User: The target is formylmethanofuran dehydrogenase from Archaea, possibly just one domain of it.

Target sequence: MDFLERLKKFHSHLGPFAVLGARMGKYAKNELKATPFELEAEVYTTMHTPESCVLDGVQFSSGCTLGKRNIIPKKSREIKGIFWKGNKEVTLTLKESILQKIRRLKEEEIEEYATKLMKKKITVLFKTEKSWEEKK

Starting minibinder: MSEEFRAYLNRLFERGLNAARRLKDMGDPMYKEYEAQLKDIAATATSPEDFKRRMRPLVDELGAYHAARMEAAARAGQ

Predicted structure:
């Protein structure tokens, strides 16, 4: 079963915010080279559906879960994840253009667009910041 | 000091305290030593740079210790 199919099964629905959360968590885990026991996350969202589904995506891909207490939900108008291993951290902030596109989707367009989000480059979807890289 | 830099330093401290609290809740007495060291740095740091220099290796050590304890507990079926 592929990644997208496993996410859909976990979340019971293939929605854009779950995909975005899964993309964030996978990217951060790879960049920090962290196991699910080493990785920790703060996830910013509106705390209501559909945007709060980003939390399911992050839990699915990163292994940061409420049960292990290594994920902390935060209320915000932004969709953002801050991930860390020790003193190193990665921040991914959803670009406003992507958020507004999702908000304009009709119900019949949701699953198709979620599939497209899985294929887009991370830098198209998110502004990324890493604590160990110098700013220009 | 930039707002982003101050926020990062605050996150280092809070992450350390949260990790120590998780150790406490699982009954690991090392939380006492880690909590004391975190608080000592916060109380005695002479500058934001001194705080960063001392806090970063401690947070790395505490994070690694906590991760190892969590993984060991999971493998033992705890």
């Amino acid at each position: 079963m592929d990644f997208l199919e496993r996410l859909k099964k976990f979340h019971s629905h293939l929605g854009p915010f779950a995909v975005l959360g899964a993309r964030m968590g996978k990217y951060a885990k790879n960049e920090l080279k962290a196991t699910p026991f080493e990785l920790e996350a703060e996830v910013y969202t509106t705390m209501h559906t559909p945007e709060s589904c980003v939390l399911d995506g992050v839990q699915f891909s990163s292994g940061c879960t409420l049960g292990k207490r290594n994920i902390i939900p935060k209320k915000s108008r932004e969709i953002k994840g801050i991930f860390w291993k020790g003193n190193k951290e990665v921040t991914l902030t959803l670009k406003e253009s992507i958020l507004q596109k999702i908000r304009r989707l009709k119900e019949e367009e949701i699953e198709e667009y979620a599939t497209k989000l899985m294929k887009k480059k991370i830098t198209v979807l998110f502004k990324t910041e890493k604590s160990w890289e110098e700013k220009k | 000091m930039s707002e982003e830099f101050r926020a990062y330093l605050n996150r280092l401290f809070e992450r350390g305290l949260n990790a120590a609290r998780r150790l406490k809740d699982m009954g690991d007495p090392m939380y006492k030593e880690y909590e004391a060291q975190l608080k000592d740095i916060a109380a005695t740091a002479t500058s934001p740079e001194d705080f960063k220099r001392r806090m970063r290796p401690l947070v790395d050590e505490l994070g690694a210790y906590h991760a190892a304890r969590m993984e060991a507990a999971a493998r033992a079926g705890q």

Model: All structures and binding outcomes here are computed predictions, and none comes from an assay.

User: What happens in round 1, with D60F and E71A in the binder?

Model: Predicted affinity decreases sharply. In the starting design, D60 on helix 3 hydrogen-bonds to target N87, including its backbone, while E71 rests against target F37. The variant has no reliable binding pose, so its contacts are unknown. Phenylalanine cannot make aspartate's side-chain hydrogen bonds, but the loss cannot be assigned to either substitution. The start remains the reference, the design to beat.

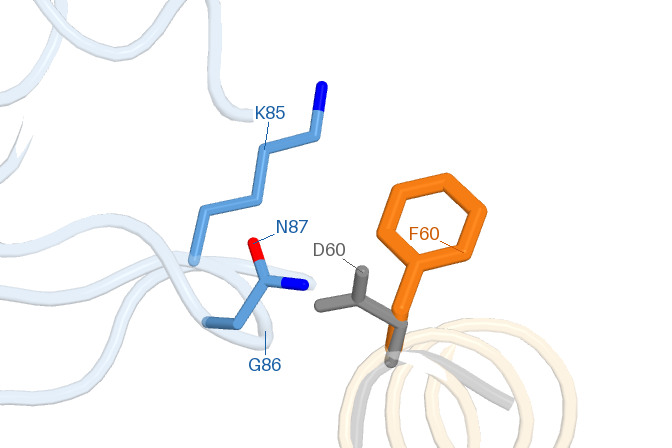
D60F near target K85, G86 and N87, with the old side chain gray, the new one orange and target residues blue. Throughout, dashed lines are the polar contacts of just the one model drawn; a bond that most other predictions lack is treated as absent in the text.

User: Round 2 tries R22L. How does it fare?

Model: Predicted affinity is about the same. R22, on helix 1, forms a salt bridge with target E40 and a hydrogen bond to the backbone of target R69. Leucine loses both but still leans on R69, suggesting that those polar bonds add little net benefit. The reference keeps R22.

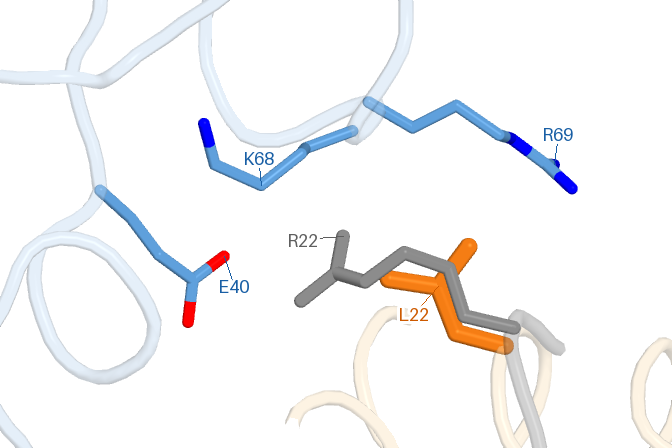
R22L with target E40, K68 and R69.

User: And E71R with A74T in round 3?

Model: The pair decreases predicted affinity and is dropped. Both original residues lie against target F37 from helix 3. Threonine keeps that contact, whereas arginine only grazes target T35 and F37. Looser packing around the aromatic ring may be the cost, though neither substitution is tested alone.

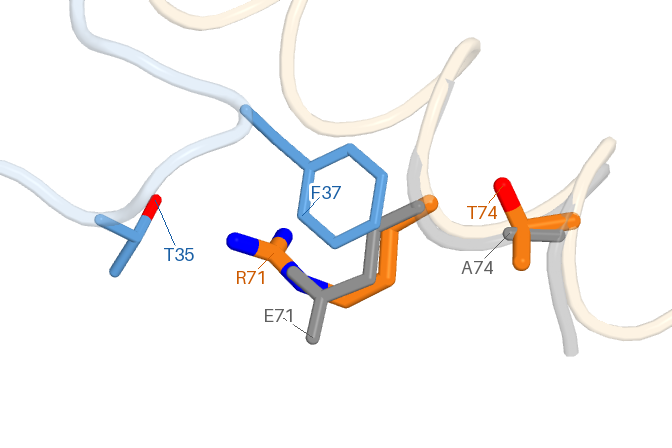
E71R and A74T beside target T35 and F37.

User: Round 4 combines D25N and E71R. What follows?

Model: Predicted affinity decreases, so the reference stands. Neutral asparagine gives up the salt bridge from D25, on helix 1, to target R69, and R71 again only brushes target T35 and F37. Binder M70 also leaves target K68. E71R is common to this decrease and the previous one, which makes it a suspect without clearing its partners.

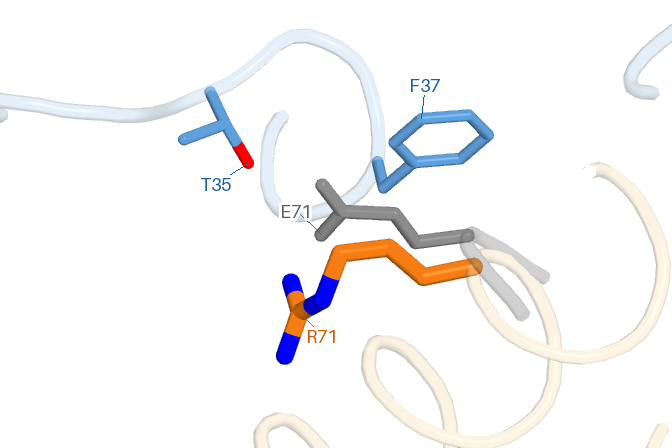
E71R beside target T35 and F37.

User: What does D60P do in round 5?

Model: It causes a large decrease in predicted affinity and is discarded. Proline touches target G86 and N87 but cannot supply aspartate's hydrogen bonds, and it may distort helix 3. Binder Y8 also loses its bond to the N87 backbone, while like charges approach each other: binder E14 nears target E42, and binder R21 nears target R69.

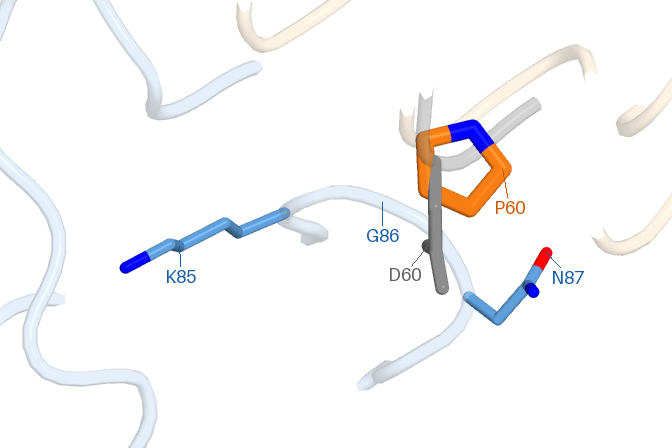
D60P with target K85, G86 and N87.

User: How about R21H and E71W in round 6?

Model: Predicted affinity decreases, and neither is kept. R21, on helix 1, only skims target R69, and histidine makes no lasting contact. W71 lies against target F37, as glutamate does. These small differences do not explain the result.

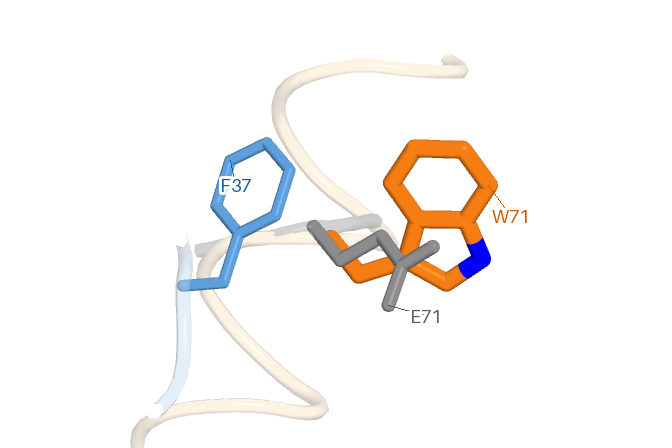
E71W next to target F37.

User: Round 7 tries H66R. What is the outcome?

Model: Predicted affinity increases. H66, on helix 3, has no consistent contact with the target. Arginine reaches target E40, lies along it and forms a salt bridge, and it also hydrogen-bonds to the backbone of target F37. Its length and positive charge appear well suited to this acidic patch. The H66R design becomes the reference.

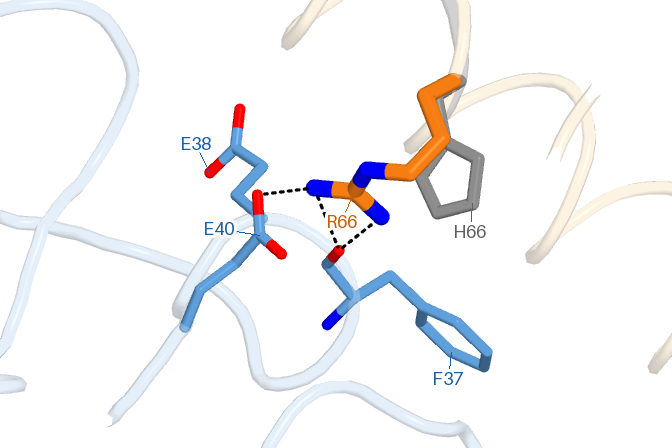
H66R with target F37, E38 and E40.

User: What about D60E in round 8?

Model: Predicted affinity decreases steeply, so D60 stays. Glutamate keeps the charge and the hydrogen bond to the backbone of target N87, but loses the bond to its side chain and the close packing. Binder R56 also shifts its bond to the N87 backbone. One extra methylene seems enough to spoil the fit, implying that this site depends on geometry beyond charge alone.

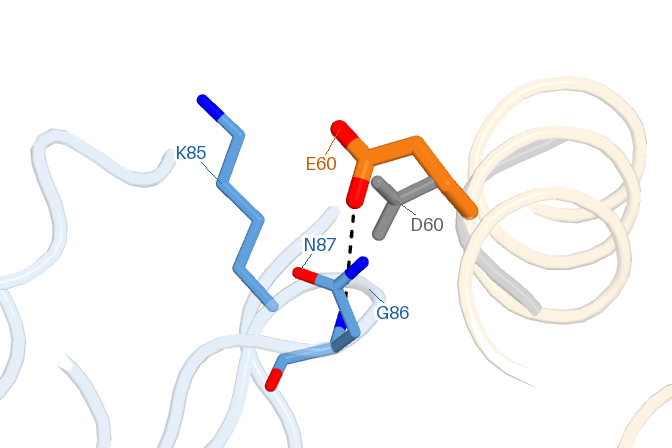
D60E with target K85, G86 and N87.

User: Round 9 brings R15H and R56A. How do they do?

Model: Together they increase predicted affinity. On helix 1, R15 touches target W84 and forms a salt bridge with target E89. Histidine gives up the bridge, sits against target E40 and W84, and hydrogen-bonds to the backbone of target G86. On helix 3, A56 loses arginine's hydrogen bond to target N87 but stays in contact. Binder Y8, R11 and L12 now gather against W84 too. Smaller side chains may let the surfaces fit more closely, though the credit cannot be divided. Both join H66R in the new reference.

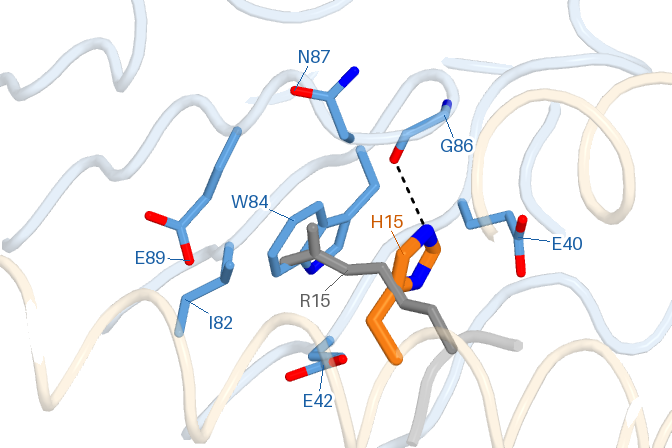
R15H with target E40, E42, I82, W84, G86, N87 and E89.

User: And Y31W in round 10?

Model: There is no appreciable change in predicted affinity. Neither aromatic residue engages the target steadily from this spot on helix 2. Elsewhere, binder E4 gains a salt bridge with target K135, and binder R66 loses a hydrogen bond to the backbone of target E38. The reference keeps Y31.

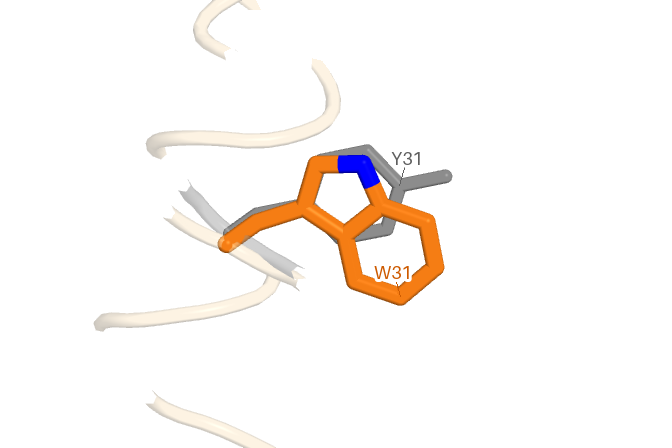
Y31W, with no target residue close enough to be drawn.

User: What comes of R22K in round 11?

Model: Predicted affinity holds roughly level. Lysine preserves the salt bridge with target E40 and the hydrogen bond to the backbone of target R69, though not the packing against R69. Binder Y8, R11 and L12 leave target W84, while binder H15 and N18 gain hydrogen bonds to target E89 and E40, respectively. As with leucine, the position seems tolerant, and R22 stays.

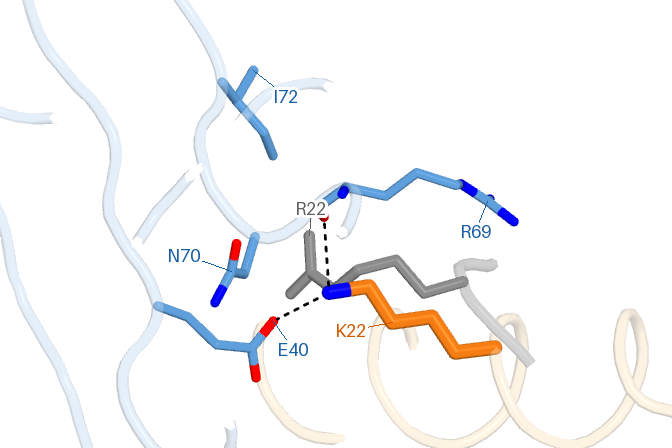
R22K with target E40, R69, N70 and I72.

User: Round 12 tries H15F. What happens?

Model: Predicted affinity decreases, and H15 is retained. Phenylalanine touches target W84 and E89, but loses histidine's contact with target E40 and its hydrogen bond to the backbone of target G86. Binder Y8 and L12 also part from W84. A compact ring that can hydrogen-bond probably suits this polar setting better than a purely hydrophobic one.

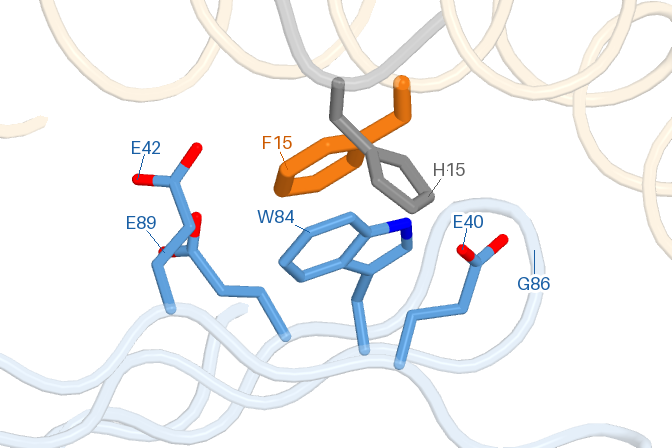
H15F with target E40, E42, W84, G86 and E89.

User: How do D25F and A67M fare in round 13?

Model: They bring a large decrease in predicted affinity and are set aside. F25 still touches target R69 but cannot form aspartate's salt bridge. M67, on helix 3, contacts target F37 and E38 as alanine does, yet binder A74 loses touch with F37. The bulkier methionine may prop the helix away, although the lost charge could matter as well.

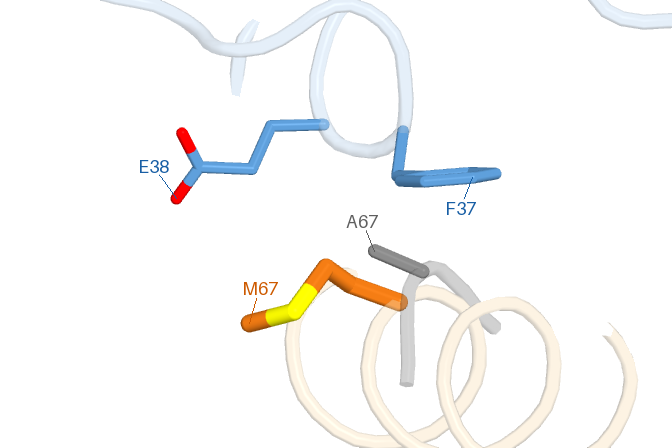
A67M beside target F37 and E38.

User: What about R11K in round 14?

Model: Predicted affinity decreases greatly, so R11 remains. This helix 1 arginine lies against target W84 and forms a salt bridge with target E89. Lysine does neither and pairs with target E42 instead. Binder Y8 loses contact with W84 and E89, and binder L12 with W84. Since W84 contacts also lapse in round 11 without a penalty, the likelier cause is losing the E89 bridge, which arginine's broad guanidinium group may be better shaped to make.

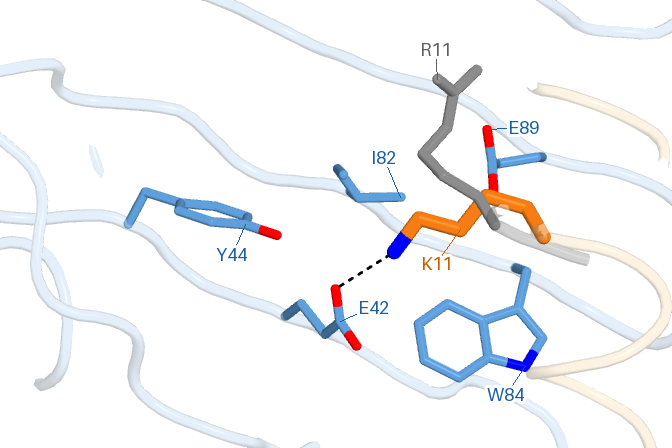
R11K with target E42, Y44, I82, W84 and E89.

User: Round 15 pairs L12E with A67G. What is the result?

Model: The decrease in predicted affinity is large, and the reference is unchanged. L12, on helix 1, nestles against target W84 and N87, whereas glutamate hardly reaches N87. Glycine loses alanine's contact with target E38 and only grazes target F37. Binder Y8 and R11 also slip off W84. Placing a charge at a hydrophobic contact and making helix 3 more flexible are both plausible costs, and this round cannot separate them.

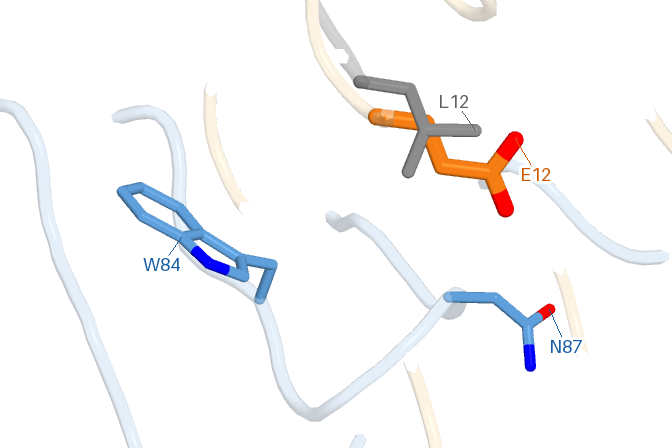
L12E near target W84 and N87.

User: And D25E in round 16?

Model: Predicted affinity is essentially unchanged. Glutamate keeps the salt bridge with target R69, although it no longer lies against that residue. Binder Y8, R11 and L12 leave target W84, while R11 gains contact with target I82 and binder H15 hydrogen-bonds to target E89. Charge seems to matter more than length at position 25. D25 stays.

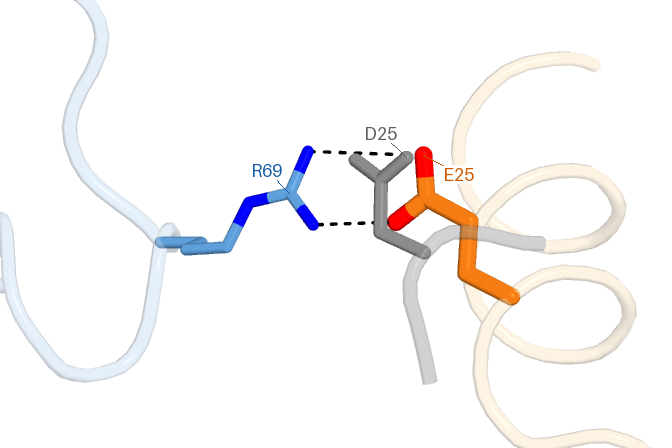
D25E with target R69.

User: Which design is best overall?

Model: The round 9 reference, carrying R15H, R56A and H66R. Its predicted affinity increases greatly over the start, and its interface is modelled with confidence.

Final sequence: MSEEFRAYLNRLFEHGLNAARRLKDMGDPMYKEYEAQLKDIAATATSPEDFKRRMAPLVDELGAYRAARMEAAARAGQ

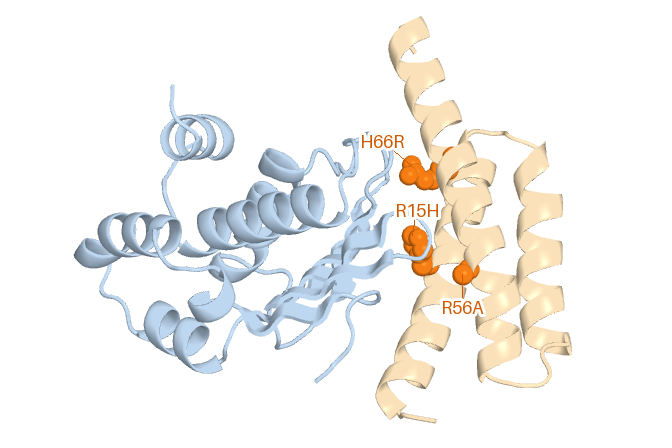
The final complex, with the target pale blue, the binder pale orange and the side chains that differ from the start as orange spheres.

User: What does this target want from a binder?

Model: The predictions favor helices 1 and 3 gripping the target's W84 to E89 stretch and its F37 to E40 patch. The clearest preferences in the binder are aspartate at 60 for target N87, arginine at 11 for target E89 and W84, and arginine at 66 for target E40 and the nearby backbone. A compact polar ring, histidine, suits position 15 beside target G86, in combination with a small alanine at 56.

With less certainty, they favor a hydrophobic residue at binder position 12, an acid at 25 facing target R69, and keeping binder A67, E71 and A74 against target F37. Binder Y8 bonds to target N87 but is never varied, and positions 22 and 31 tolerate the replacements tried.

The predictions argue against proline or glutamate at 60, lysine at 11 and phenylalanine at 15. Substitutions at 67 and 71 also call for caution, though they are only tested in pairs. Keeping a charge is not always enough here, because side-chain length and shape also appear to govern predicted affinity.